Redesigning a minibinder against a SnoaL-like protein

The target was a bacterial SnoaL-like domain-containing protein, possibly a single domain of a longer chain.

Target sequence: MKKSISAALATTVLVCAACSSPVSVEEQTMTLSNKEKAVALLNSIETGDQKAVAYVNPDKYTQHNLAVADGLAGFGALLQALPKGSAKVDIKRAFQDGDYVFTHTDYNFFGPKVGFDLFRFEDGLIVEHWDNLTEKAAPNPSGRTQLDGPTTVSDSDKTEQNKALVADFVDTILVKGDFAQLGRFIDKGDANYLQHNSAIADGLNGLGKALEEMAKQGIKMVFTKNHIVLGEGSFVLSISEGSFGGEHVSFYDLFRVENDKIVEHWDIIEPIPTKDRWKNNNGKFGF

Its site combined hydrophobic residues, including helical Leu78 and Ala81 and loop residues Phe109 and Phe110, with the charged Lys113, Glu135, Arg277 and Lys279. The binder had 65 residues and met this surface through three strands, a helix and several loops.

Starting design: MKLIIYIKKDEDKGGKYYFDIYSEDENGDLLPVWPEMAYFETAQEAKDFLEDFYKDFDNFEIIII

Co-folded model of the target and the binder:
Amino acid sequence: MKKSISAALATTVLVCAACSSPVSVEEQTMTLSNKEKAVALLNSIETGDQKAVAYVNPDKYTQHNLAVADGLAGFGALLQALPKGSAKVDIKRAFQDGDYVFTHTDYNFFGPKVGFDLFRFEDGLIVEHWDNLTEKAAPNPSGRTQLDGPTTVSDSDKTEQNKALVADFVDTILVKGDFAQLGRFIDKGDANYLQHNSAIADGLNGLGKALEEMAKQGIKMVFTKNHIVLGEGSFVLSISEGSFGGEHVSFYDLFRVENDKIVEHWDIIEPIPTKDRWKNNNGKFGF
Amino acid sequence: MKLIIYIKKDEDKGGKYYFDIYSEDENGDLLPVWPEMAYFETAQEAKDFLEDFYKDFDNFEIIII
Repeated sequence: MKKSISAALATTVLVCAACSSPVSVEEQTMTLSNKEKAVALLNSIETGDQKAVAYVNPDKYTQHNLAVADGLAGFGALLQALPKGSAKVDIKRAFQDGDYVFTHTDYNFFGPKVGFDLFRFEDGLIVEHWDNLTEKAAPNPSGRTQLDGPTTVSDSDKTEQNKALVADFVDTILVKGDFAQLGRFIDKGDANYLQHNSAIADGLNGLGKALEEMAKQGIKMVFTKNHIVLGEGSFVLSISEGSFGGEHVSFYDLFRVENDKIVEHWDIIEPIPTKDRWKNNNGKFGF
Repeated sequence: MKLIIYIKKDEDKGGKYYFDIYSEDENGDLLPVWPEMAYFETAQEAKDFLEDFYKDFDNFEIIII
């Protein structure tokens, strides 16, 4: 009698203790969202936790950072060349749109950077990556950084209308250059358009002064093609191609939409090197 | 791991300098290991930056071309 009671109680306790066991990487891969997987992969750059590499398809990882070799091996080589303890990854905001995950990150990653990253998923695994990187800058003329502002998605039920508003803004204002229509998208007053570009102040006034200063210096900004518009709720990303100051560039523009108006803007403009310098053959876009 | 670093002049950027950095694998194949392009006014400025950045690495070679 005493042996049976002790064995049953100990077995019951061990069964309860086993219920608290951590899940395997394979179970996490099946249960995490695509957003959670992308965030975990980026955080692993700082932590060195290689479990997140399991979220990447080992046979299909198309790289669009033109300085990085294609595939998972190209990413792995990059990580091995990081000075020990140098990496910092502080993801400020993220969104998911279908198979795409976007992140906006404060990096120390081969030096201080601000990054936009985009991941495409197939069957719960990462299969494609893009980025635009820029050097971290001092606060802009309005005292904003490239990174501050809201961190969470709001208005999730307005995703498609917000994407449509930003797509119209990009086409009408940026691609076609019809600046007379700015008032359709952005209300007057400095508080109605919060700017995070390191050289541009808040509001239509700040934008106007920046455009005037560029014109005085002979600096041309030309959007030739909008490649994609992605979003979740209040956040909308536009990825475009064009030129800036005579250089071929990739334009990543992040907008926050509130009450059917564009109310906040972050950007990264990255020069596209000539093809003889590309470390992969995928191009900067490939949407 | 050995890093092989090339400092190069870019005539299209007003003669500024940039670098390419590679790791060498066991087969002698080179993999790029710097995720962006950076420009410097002189080759010496690029060299000084890289020597500081990799100061804790035991095995890297800088070649100015």

Nothing here was measured: the structures were computed, and every statement about binding came from a prediction of interface quality.

The first trial made the change A38T in a binder loop, and the predicted effect was positive. Alanine had no steady contact, whereas threonine hydrogen-bonded to the target's Glu135. The added hydroxyl probably helped, though the binder's Leu3 also gained contact with the target's Ala81, and its Phe19 and Ile21 with Phe110. Thr38 was carried forward.

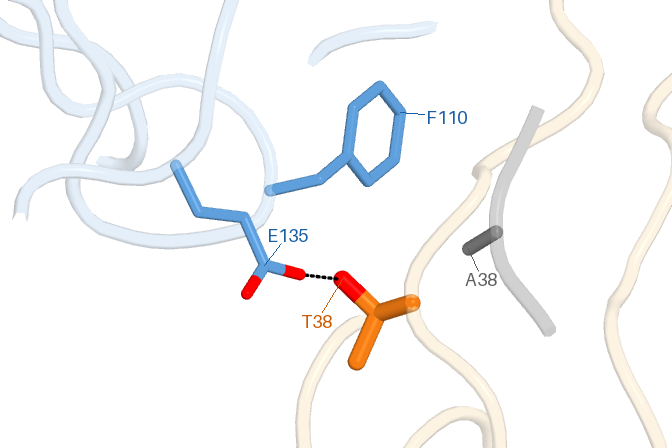
A38T beside the target's Phe110 and Glu135, with the old side chain gray, the new one orange and target residues blue. The close-ups each come from a single predicted structure, whose polar contacts are dashed; the description keeps to bonds found in a majority of the models.

The second trial combined D10E in the first strand, F49W in the helix and F57Y in a loop, and was expected to give a stronger binder. Glu10 preserved the salt bridge to the target's Arg277, and the larger Trp49 reached Phe110, with which phenylalanine had no steady contact. Tyr57 stayed against the target's Ala81 and traded contact with Pro83 for a hydrogen bond to the Gln80 backbone. All three were kept, and none could be credited alone.

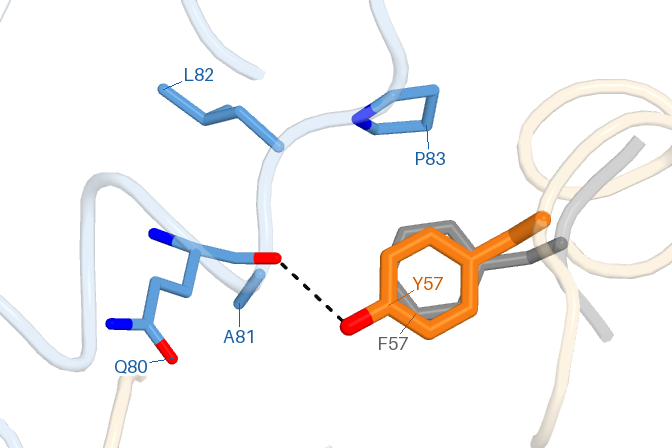
F57Y with the target's Gln80, Ala81, Leu82 and Pro83.

Trial three brought M1Y at the binder's tip, D20Q in its second strand and P35S in its third, and the set was predicted to be tolerated, with no clear gain. Tyr1 hydrogen-bonded to the backbone of the target's Ala77 but left Ala81. Gln20 held the target's Lys279 by a hydrogen bond instead of a salt bridge. Ser35, having the amide hydrogen that proline lacks, formed a backbone hydrogen bond with the target's Ala67. Gains and losses may have cancelled, and the changes were not kept.

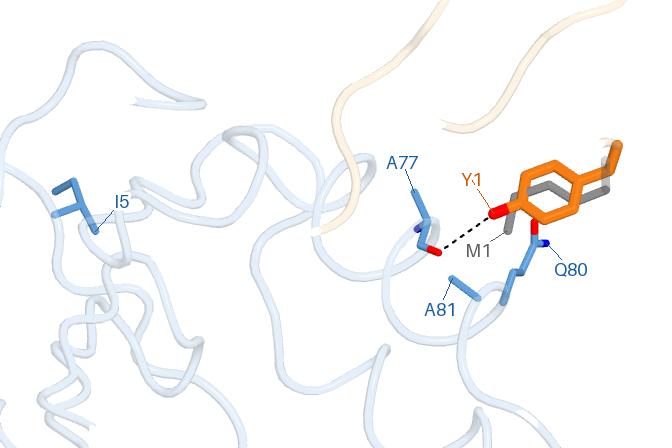
M1Y with the target's Ile5, Ala77, Gln80 and Ala81.

Trial four tried P32V and W34P in the third strand with E36K in the following loop, and scored far below the best design so far. Val32 still touched the target's Lys279, but Pro34 lost tryptophan's contacts with Phe109, Phe110 and Leu133. Reversing the charge at position 36 removed a salt bridge to the target's Lys113. Either loss could have been costly.

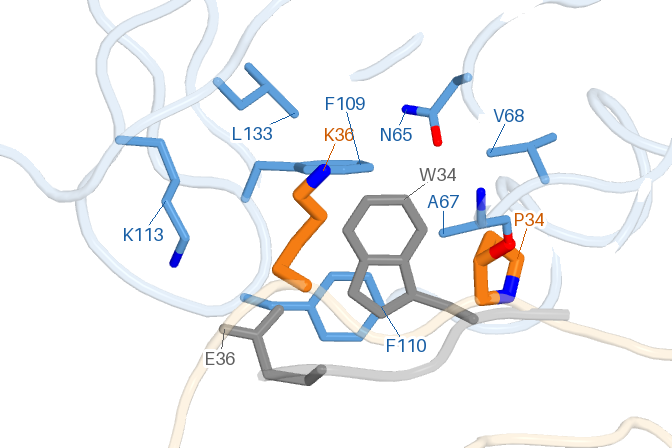
W34P and E36K with target residues including Phe109, Phe110, Lys113 and Leu133.

In trial five came L3I and I21W in the first two strands and E26T in a loop, making a design much less likely to bind, by the model. Ile3 only grazed the target's Ala81, where leucine had packed. Trp21 still met the target's Phe110, but the binder's Phe19 no longer did, perhaps crowded out by the bulky ring. Position 26 had no steady contact either way, and the blame could not be assigned.

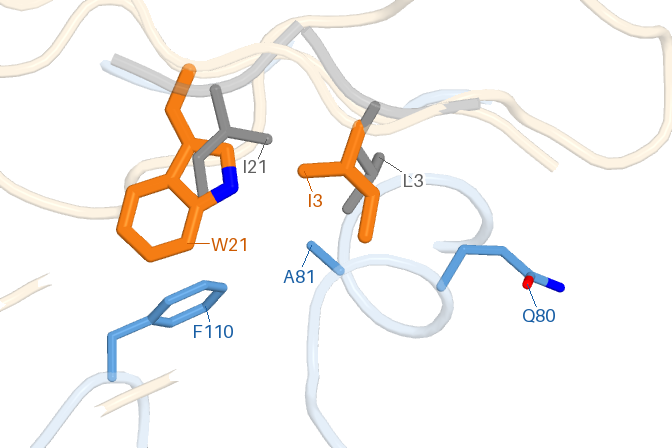
I21W and L3I with the target's Gln80, Ala81 and Phe110.

Trial six made D20V alone, and the predicted effect was negative. Aspartate had paired with the target's Lys279, while valine found no steady partner. Since glutamine had been tolerated alongside other changes, this position seemed to need a polar group that could engage the lysine, though not necessarily a charge.

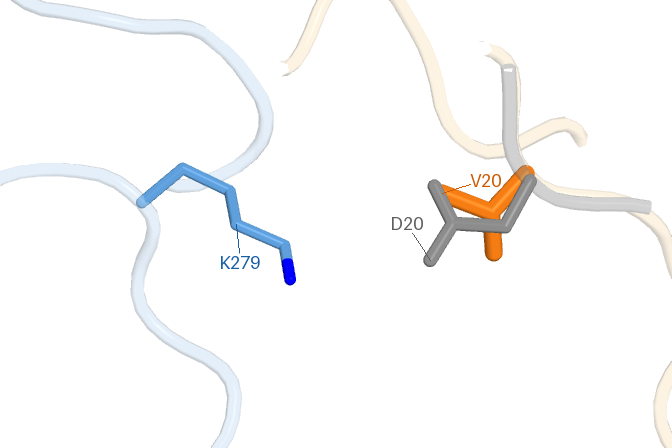
D20V with the target's Lys279.

The change in trial seven, W34M, was predicted to be severely damaging. Tryptophan had lain against the target's Ala67, Val68, Leu78, Phe109, Phe110 and Leu133, whereas methionine merely brushed Ala67 and Phe110. A slender hydrophobic chain apparently could not cover the surface that the broad ring had.

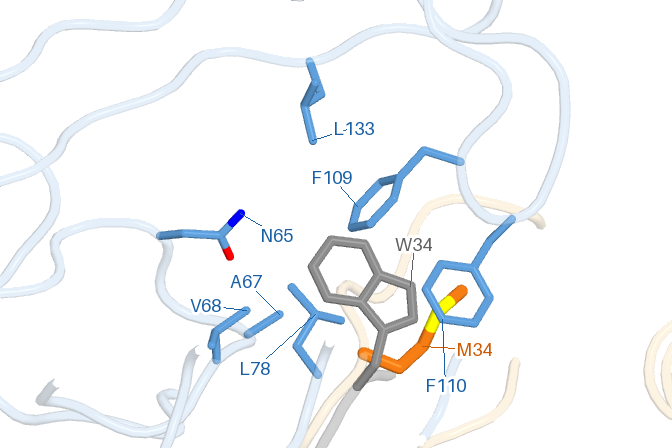
W34M among target residues including Ala67, Val68, Leu78, Phe109, Phe110 and Leu133.

Trial eight introduced F19L in the second strand and was expected to yield a much weaker binder. Phenylalanine had rested on the target's Phe110, and leucine made no steady contact. Ring-to-ring packing probably mattered, although that contact had also vanished in trial three without a net penalty.

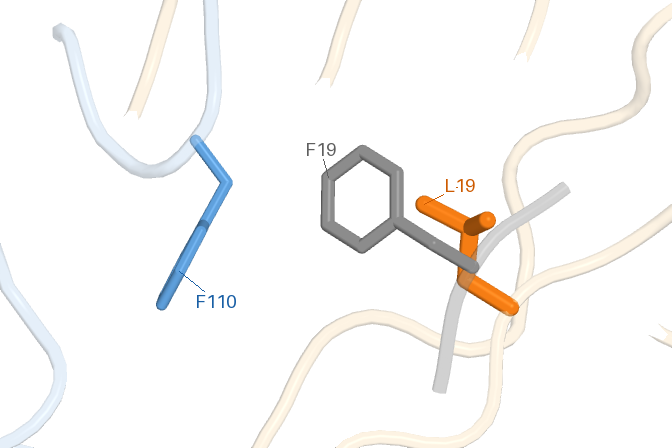
F19L with the target's Phe110.

Trial nine restored two starting residues with T38A and W49F and added Y57N, and it scored below the best design so far. Thr38, by then only just touching the target's Glu135, had little contact to lose. Phe49 let go of the target's Phe110, Asn57 lost both Gln80 and Ala81, and the binder shifted its position. Smaller side chains plausibly left it less well anchored, but their effects were not separated.

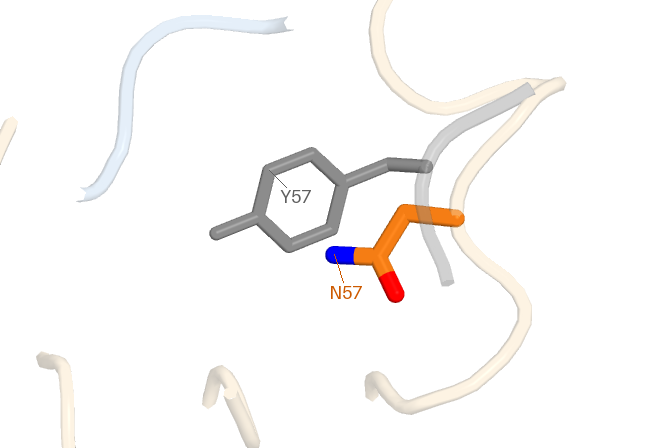
Y57N, with the old binder laid onto the new pose and no target residue near enough to be drawn.

With E36L, trial ten was far less likely to bind, by the model. Leucine lay against the target's Lys113 and Leu133 but could not reproduce glutamate's salt bridge to that lysine. The binder's Phe19 and Ile21 also came away from the target's Phe110. Greasy contact seemed a poor substitute for the charge pair.

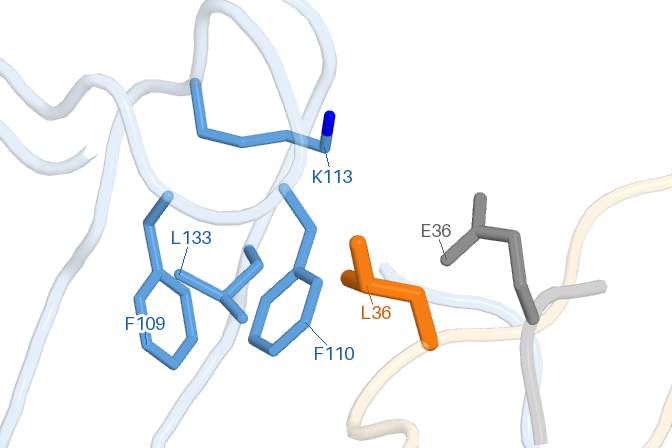
E36L with the target's Phe109, Phe110, Lys113 and Leu133, the old binder laid onto the new pose.

Trial eleven tested P32Y, and the predicted effect was strongly negative. Tyrosine kept proline's contact with the target's Lys279 and added Ala67, but the binder's Asp20 and Tyr22 both lost their polar bonds to that lysine. The large ring may have disrupted an arrangement that compact proline allowed.

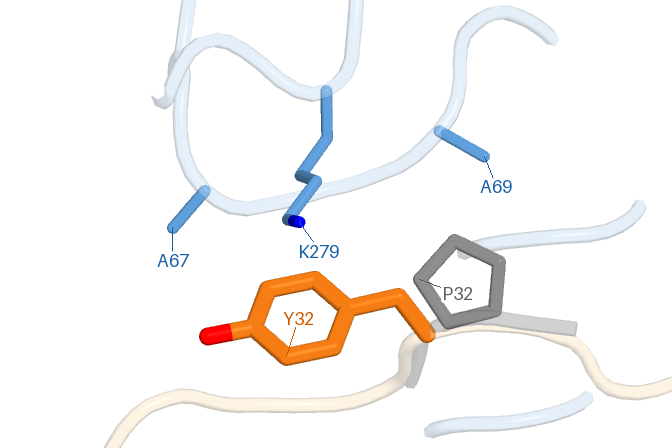
P32Y with the target's Ala67, Ala69 and Lys279.

Trial twelve, E26D, scored about level with the best design so far. Neither acid made steady contact with the target, so shortening this loop side chain had little to disturb. Glu26 stayed.

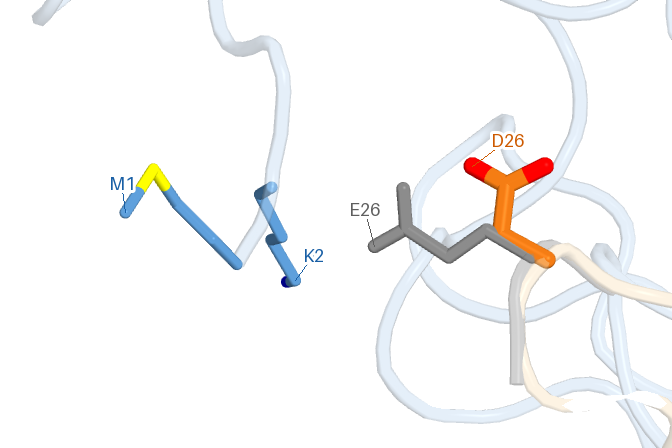
E26D with the target's Met1 and Lys2.

Trial thirteen combined M1F, E26L and P32E, and was expected to be a weaker binder. Phe1 kept the target's Gln80 but lost Ala77 and Ala81, and Leu26 found no steady partner. Glu32 gained a salt bridge to the target's Lys279, while the binder's Tyr22 lost its hydrogen bond there. The new charge pair was evidently not enough to carry the set.

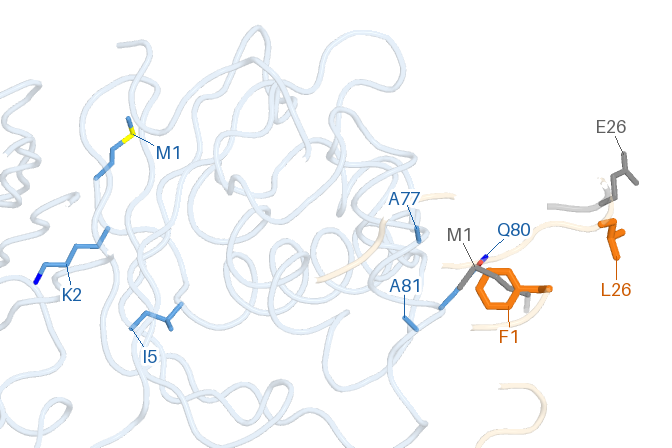
M1F and E26L with target residues including Met1, Lys2, Ala77, Gln80 and Ala81.

In trial fourteen, E36P was predicted to be highly damaging. Proline lost the salt bridge to the target's Lys113 and hardly reached Phe110. It may also have constrained the loop, but the missing acid was what it shared with the lysine and leucine variants.

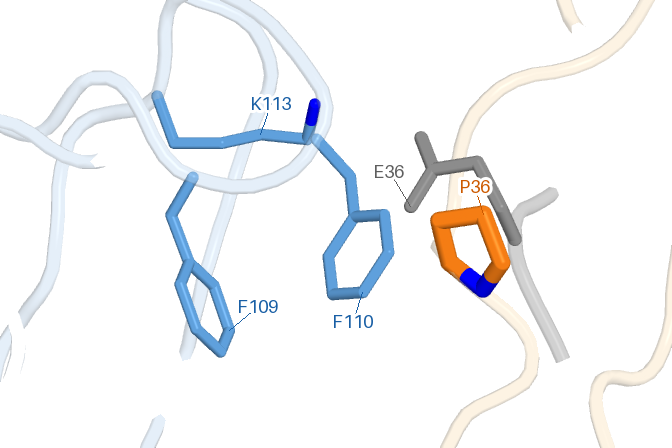
E36P with the target's Phe109, Phe110 and Lys113.

Trial fifteen made P35E, which was predicted to be advantageous. Glutamate retained proline's contacts with the target's Ala67 and Lys279, added a backbone hydrogen bond to Ala67, and formed salt bridges with Arg277 and Lys279. The binder's Met37 also settled against the target's Lys113 and Leu133. The serine-containing design had gained the same backbone bond and Met37 packing without improving, so the charge was the likelier explanation, though serine was never tried alone. Glu35 was kept.

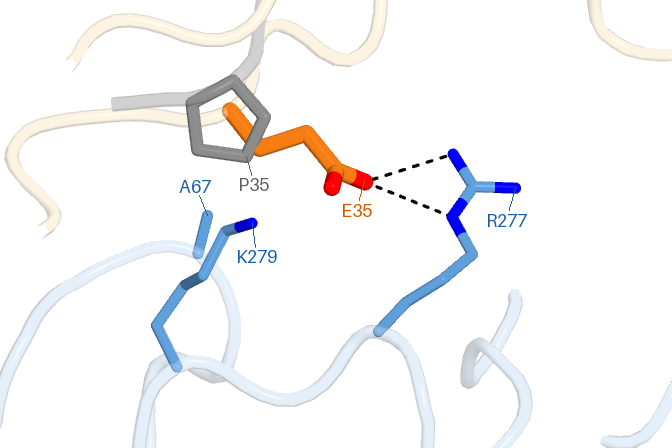
P35E with the target's Ala67, Arg277 and Lys279.

That design was the best overall. It carried D10E, P35E, A38T, F49W and F57Y, and its confidently predicted interface scored far above that of the starting design.

Final design: MKLIIYIKKEEDKGGKYYFDIYSEDENGDLLPVWEEMTYFETAQEAKDWLEDFYKDYDNFEIIII

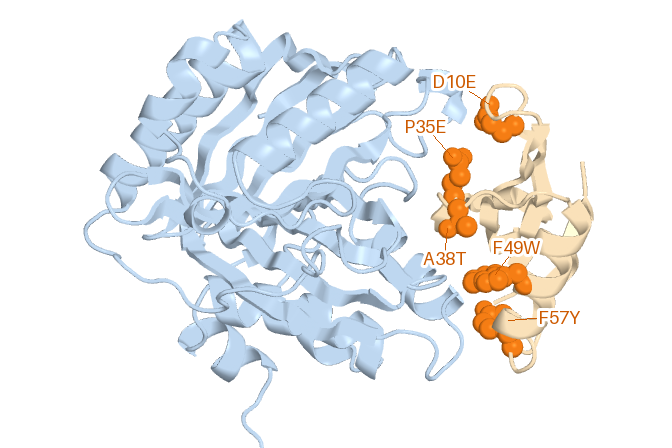
The whole final complex, with the target pale blue, the binder pale orange and side chains that differ from the start as orange spheres.

So what did this target want? The predictions favored a broad aromatic ring at binder position 34, spanning the hydrophobic surface from the target's Ala67 to Leu133, and phenylalanine at 19 against Phe110. They favored acids facing the target's basic residues: Glu36 for Lys113, Glu35 for Arg277 and Lys279, and aspartate, or perhaps another polar partner, at 20 for Lys279. Thr38 suited the target's Glu135, while Glu10, Trp49 and Tyr57 were supported only as a group. The predictions argued against shrinking the aromatic anchors, removing the acid at 36, making position 20 hydrophobic, or placing a bulky ring at 32, where proline remained the best residue tried.